# Designing a minibinder against Salmonella enterica toxin YafO

Target, YafO: MEYSVSITPEFSAIFEYQYFARALSEMLNDIADSGYIGKLSRFERNSQAVASQVYKYHIRLPDVDSPWTTNSEIYRRTSDAFLVVTTHCFYAEYAQVLYILSPPAHAKVDSILPGFIDKAEAFHSLNKSALKKLQHW

Starting binder: LSPRLLRNLRRMIRTVDGLLEGEIEDPEEAVRDIRDFVPELKRAAARATTDIDRTKLKNAVKFFESFLAEVDAQ

Backbone model:
Amino acid sequence: MEYSVSITPEFSAIFEYQYFARALSEMLNDIADSGYIGKLSRFERNSQAVASQVYKYHIRLPDVDSPWTTNSEIYRRTSDAFLVVTTHCFYAEYAQVLYILSPPAHAKVDSILPGFIDKAEAFHSLNKSALKKLQHW
Amino acid sequence: LSPRLLRNLRRMIRTVDGLLEGEIEDPEEAVRDIRDFVPELKRAAARATTDIDRTKLKNAVKFFESFLAEVDAQ
């Protein structure tokens, strides 16, 4: 399966979002491991986030962090910064970056999670023609 | 979700895909089928007992209503 990664409209012109969308795309498609994307997790304590397919990747931030070594196990790559993403509920090859949450991400995330759910639900309403028209990284 | 509803949901999504690609023999009938399916989804969403099922059904309603709005704008 070939994955397509877009960015939520609010942040689509921001370079950091474009960097991580491309890095995620390359990781999902087995093209490259940037070393800045780590463990994938659900927001298990928020049933609506789980139902809306909102996930997080632990990340390191290129401007302030060293990357994980490319031979480290991804499940061991934990951090306090998140790349928040969703996958389309009907077309599993489409993913979208919703937010980049800088440290302290664990402390901040619960108050802003409803906004991520809203962005995910907007994404889920798109049909395949609309998805193909998005910029993919 | 019931197996029947899930099968119909998958069929209707494939119908939308076919309409978008110009691959449907009778487009007017296909659109009517989709339009008739939306109330069934709304009733199922109202009866859903889990967040996962309710969200999937609400997403489906929004998906089909958005598509039908595109059709009606033509």
């Amino acid at each position: 399966m070939e994955y397509s990664v877009s960015i939520t409209p609010e942040f689509s012109a921001i370079f950091e979002y474009q960097y991580f969308a491309r890095a995620l795309s390359e990781m999902l498609n087995d093209i490259a491991d940037s070393g800045y994307i780590g463990k994938l997790s659900r927001f298990e304590r928020n049933s609506q986030a789980v139902a809306s397919q909102v996930y997080k990747y632990h990340i390191r931030l290129p401007d302030v962090d060293s990357p994980w070594t490319t031979n480290s196990e991804i499940y061991r790559r934990t951090s306090d910064a998140f790349l928040v993403v969703t996958t389309h509920c009907f077309y599993a090859e489409y993913a979208q970056v919703l937010y980049i949450l800088s440290p302290p991400a664990h402390a901040k995330v619960d108050s802003i999670l409803p906004g991520f759910i809203d962005k995910a639900e907007a994404f889920h309403s798109l049909n395949k023609s609309a998805l193909k028209k998005l910029q993919h990284w | 979700l019931s197996p029947r509803l899930l099968r119909n949901l998958r069929r209707m999504i494939r119908t939308v895909d076919g309409l978008l690609e110009g691959e449907i023999e009778d487009p007017e009938e296909a659109v009517r089928d989709i339009r008739d399916f939306v109330p069934e989804l709304k009733r199922a969403a109202a009866r859903a007992t889990t967040d996962i099922d309710r969200t999937k059904l609400k997403n489906a309603v929004k998906f089909f209503e958005s598509f039908l709005a595109e059709v009606d704008a033509q």

All structures and effects on binding described here are computer predictions rather than measurements.

## N59Y + F63W

This mutant ranks lower than the starting design. On the binder's third helix, Y59 keeps the hydrogen bond to target E121 but trades C89 for S52 and H124. W63 still lies against target F90 and Y91 and bonds to the L126 backbone. Elsewhere, binder L20 leaves target S129, and binder E70 loses its hydrogen bond to N127, so the larger rings may disturb the fit.

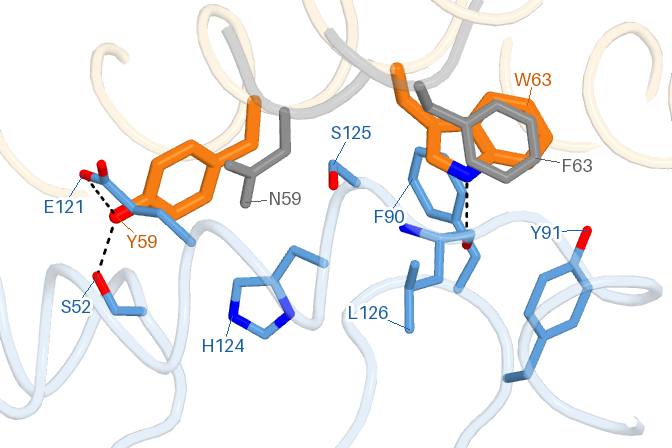
N59Y + F63W near target S52, F90, Y91, E121 and L126, with old side chains gray, new ones orange and target residues blue. Each close-up shows one of several predicted models, with close polar atoms joined by dashes; the description keeps to bonds found in a majority of the models.

## D17E + N59Y

Together these changes are predicted to be neutral, and neither is kept. On the first helix, E17 hydrogen-bonds to target Y91 just as aspartate does. Y59 bonds to target S52 instead of E121. Tyrosine seems tolerable here, which casts suspicion on F63W in the previous mutant, though neither comparison isolates it.

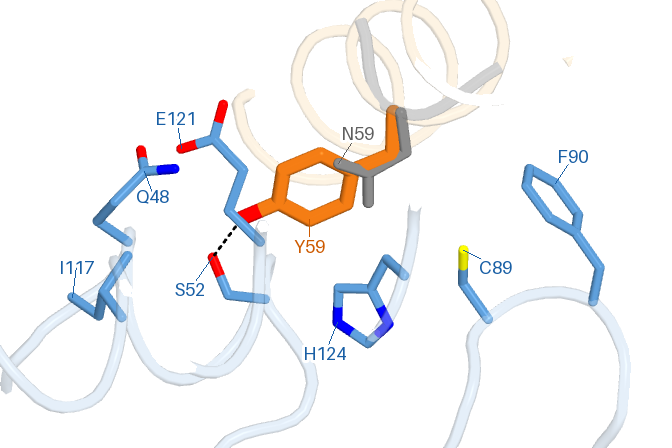
N59Y beside target S52, C89, E121 and H124.

## N59K + F67M

The pair is predicted to be strongly deleterious, and no reliable complex emerges. Binder N59 touches target C89 and bonds to E121, while F67 only grazes N127. Lysine might seem a natural partner for a glutamate, but either change could be responsible.

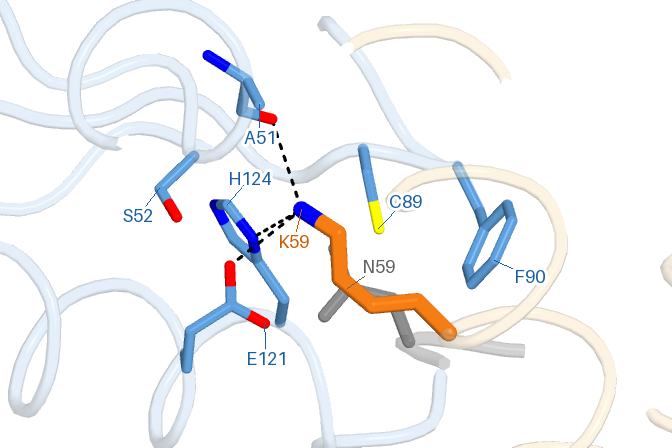
N59K with target C89 and E121.

## T55L

This change is expected to enhance affinity and gives the new working design. Threonine, on the third helix, hydrogen-bonds to target Q48 and touches A51; leucine instead lies across S47, Q48 and A51. Binder I52 now reaches target S47 and V50, and binder K56 meets A51, although binder D51 loses its bond to S47. Broader nonpolar contact along this target helix appears to outweigh the lost hydrogen bonds.

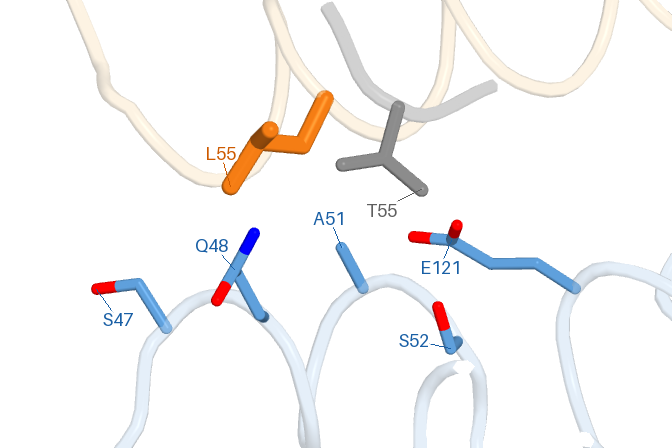
T55L next to target S47, Q48 and A51.

## I13D + L20A

The mutant ranks far below the working design, with no dependable binding arrangement. Binder I13 rests against target F90 and Y91, and L20 against N127 and S129. Burying a charge beside aromatic rings is generally costly, and alanine has little reach, so both changes may contribute.

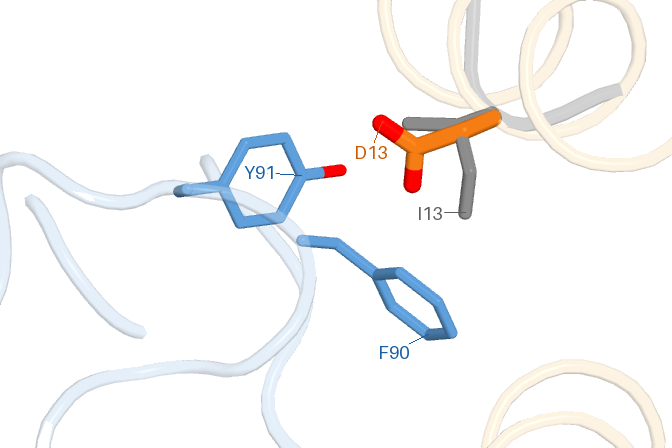
I13D overlaid on the earlier design's pose, beside target F90 and Y91.

## V31I

Predicted affinity is essentially unchanged, and valine stays. Neither side chain makes lasting contact with the target from this spot on the binder's second helix.

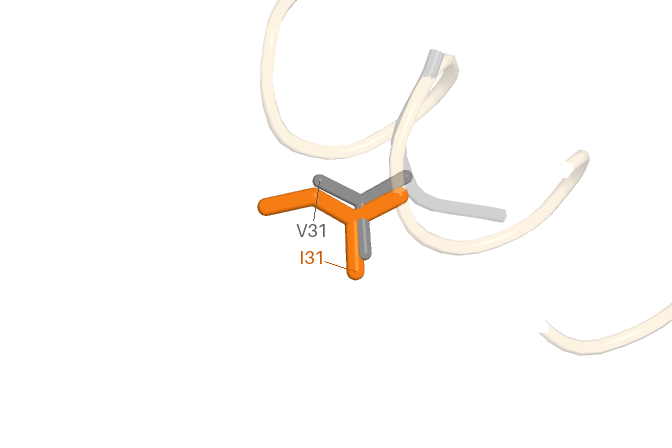
V31I, with no target residue near enough to show.

## L20M

Methionine is expected to reduce affinity. It keeps leucine's contact with target S129 but loses N127. A branched side chain may fill this site better than a slender, flexible one.

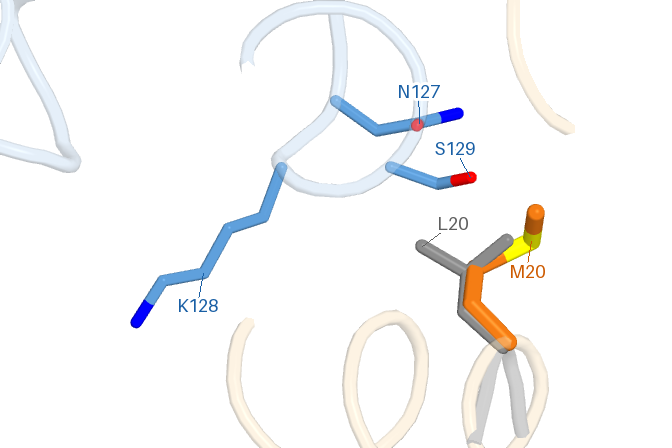
L20M near target N127, K128 and S129.

## L20Y

Here the ranking falls sharply, and the complex cannot be modelled with confidence. The space leucine occupies beside target N127 and S129 may not suit a large, rigid ring.

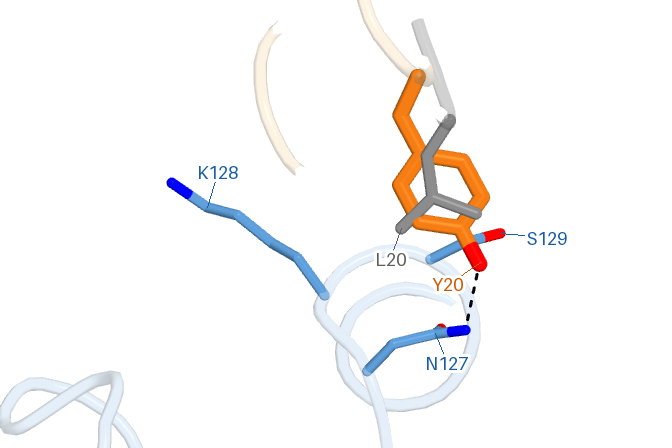
L20Y alongside target N127, K128 and S129.

## L20A + K56G

This combination is predicted to be deleterious. Binder A20 only brushes target S129, G56 gives up lysine's contact with A51, and L55 leaves S47, although binder D51 regains its bond there. Glycine also tends to destabilize helices. Since L20A still allows a modelled complex here, I13D probably contributed to the larger drop seen earlier.

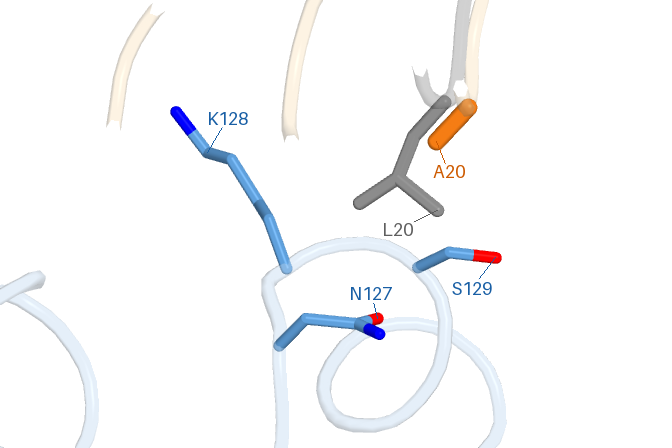
L20A opposite target N127, K128 and S129.

## L9F + F63L

A large loss of affinity is predicted, with no trustworthy complex. Binder L9 touches target F90, while F63 spans F90, Y91 and S125 through N127. The swap could crowd the first site, underfill the second, or both.

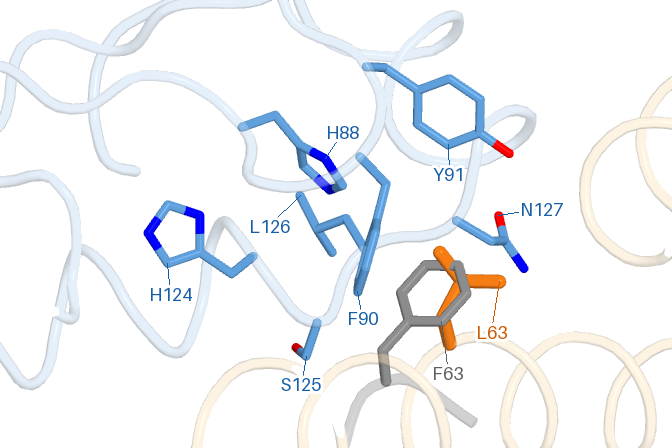
F63L among target F90, Y91, S125, L126 and N127.

## K62D

This mutant ranks much lower. In the working design, binder K62 forms a salt bridge with target E121; aspartate loses it and merely skims S125. Binder I52 also leaves target S47 and V50, and L55 leaves S47. Repulsion from E121 may be shifting the third helix.

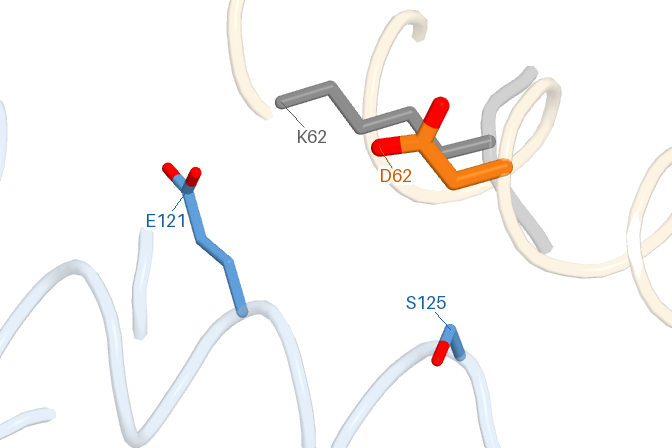
K62D near target E121 and S125.

## L55H

Histidine is predicted to be highly deleterious. It still touches target Q48 and A51 but not S47. The contacts that binder I52 and K56 gained with T55L disappear, and the bond from binder D51 to target S47 returns. A flat, polar ring apparently cannot seat the helix as leucine does.

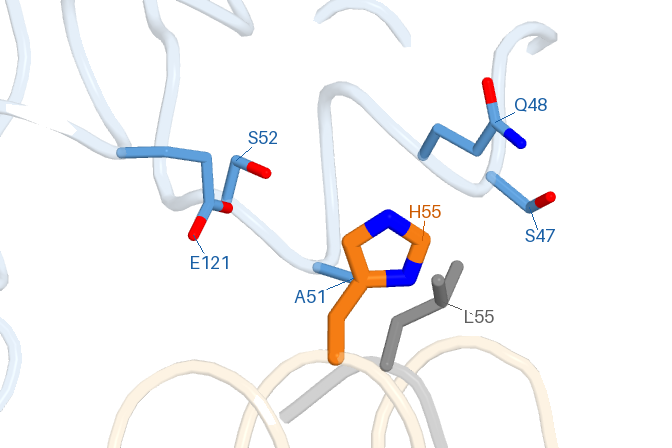
L55H beside target S47, Q48 and A51.

## I13V

The change is predicted to be beneficial and joins T55L in the working design. Valine, one carbon smaller, meets target F90 and Y91 just as isoleucine does. The contacts do not explain the gain, though a less crowded fit is possible.

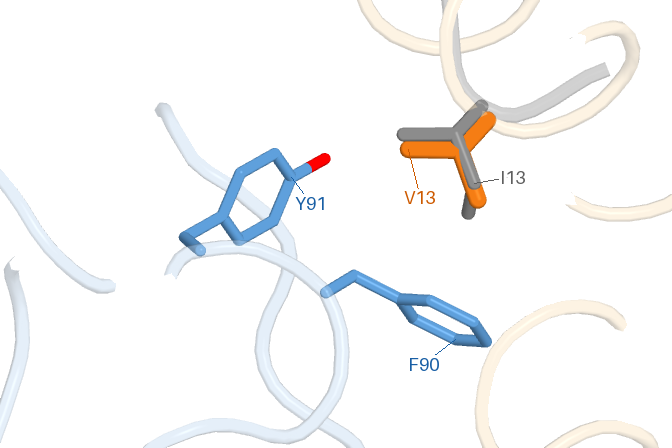
I13V against target F90 and Y91.

## L9Y + D51F

The pair ranks far lower and yields no convincing complex. Binder L9 lies against target F90, whereas binder D51 hardly reaches S47. Both mutants with an aromatic residue at position 9 fare poorly, hinting at limited room, but each carries a second change.

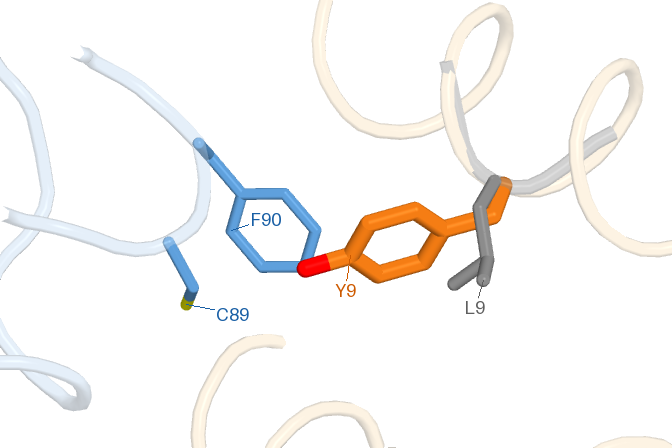
L9Y superimposed on the earlier design's pose, near target C89 and F90.

## N59I + A69E

This mutant ranks higher, and both changes enter the working design. Binder N59, which at this stage hydrogen-bonds to target S52, gives way to an isoleucine nestled against A51, S52 and H124. Binder position 69 has no persistent target contact before or after. Extending the nonpolar face beside L55 is a plausible explanation, but an indirect effect of A69E cannot be excluded.

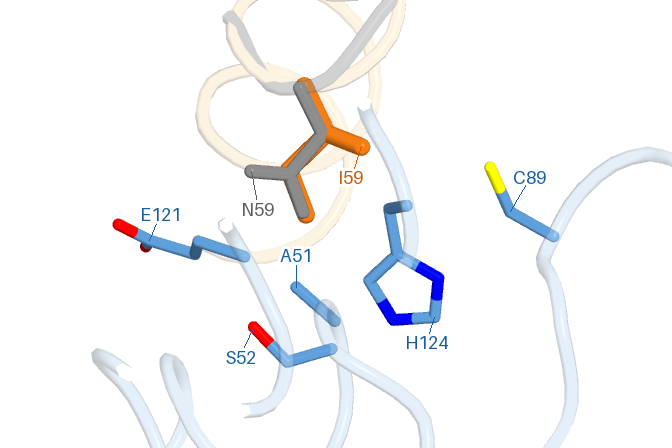
N59I with target A51, S52 and H124.

## I59R

Arginine is expected to reduce affinity greatly, even though it forms a salt bridge with target E121 and bonds to the A51 backbone. Contact with target S52 is lost, binder I52 leaves S47 and V50, and L55 leaves S47. Accommodating this long, charged side chain seems to cost more in helix fit than the new bonds repay.

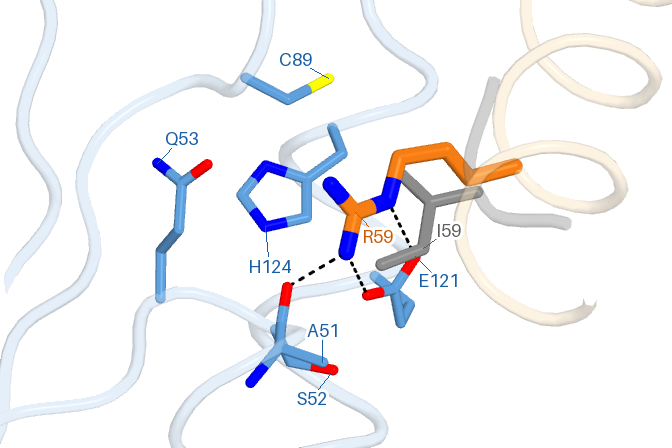
I59R among target A51, S52, C89, E121 and H124.

## L9I

The change is predicted to be neutral, so leucine remains. Both isomers touch target F90, suggesting that the position of the branch matters little here.

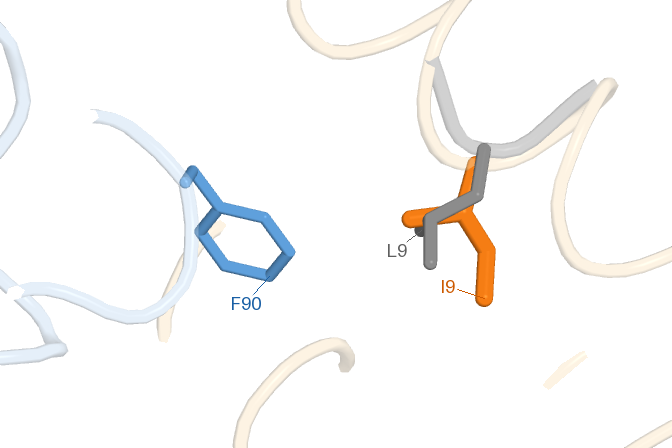
L9I beside target F90.

## The final design

The best design carries I13V + T55L + N59I + A69E. It ranks far above the start, and its interface is predicted with confidence.

Final binder: LSPRLLRNLRRMVRTVDGLLEGEIEDPEEAVRDIRDFVPELKRAAARATTDIDRLKLKIAVKFFESFLEEVDAQ

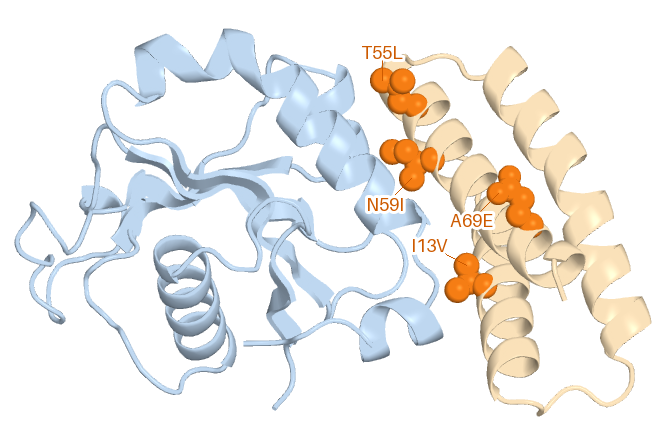
The final complex, with the target pale blue, the binder pale orange and side chains that differ from the start as orange spheres.

## What YafO wants from a binder

The predictions favor branched, nonpolar side chains along the target helix from S47 to S52. Binder I52, L55 and I59 cover this surface, with K56 alongside. Leucine at 55 has direct support, while isoleucine at 59 is supported only together with A69E.

Around target F90 and Y91, the favored set is leucine or isoleucine at binder position 9, valine at 13 and phenylalanine at 63, whose replacements appear only in paired changes. Binder D17 adds a hydrogen bond to Y91. Near target N127 and S129, leucine outranks the alternatives tried at binder position 20, and binder E70 bonds to N127. Lysine is preferred over aspartate at 62, though it ends up touching target S125 rather than E121.

The predictions argue against histidine at binder position 55, arginine at 59, aspartate at 62, and methionine or tyrosine at 20. Less directly, they disfavor aromatics at 9, aspartate at 13 and lysine at 59. Overall, they favor a close nonpolar fit over polar bonds gained at its expense.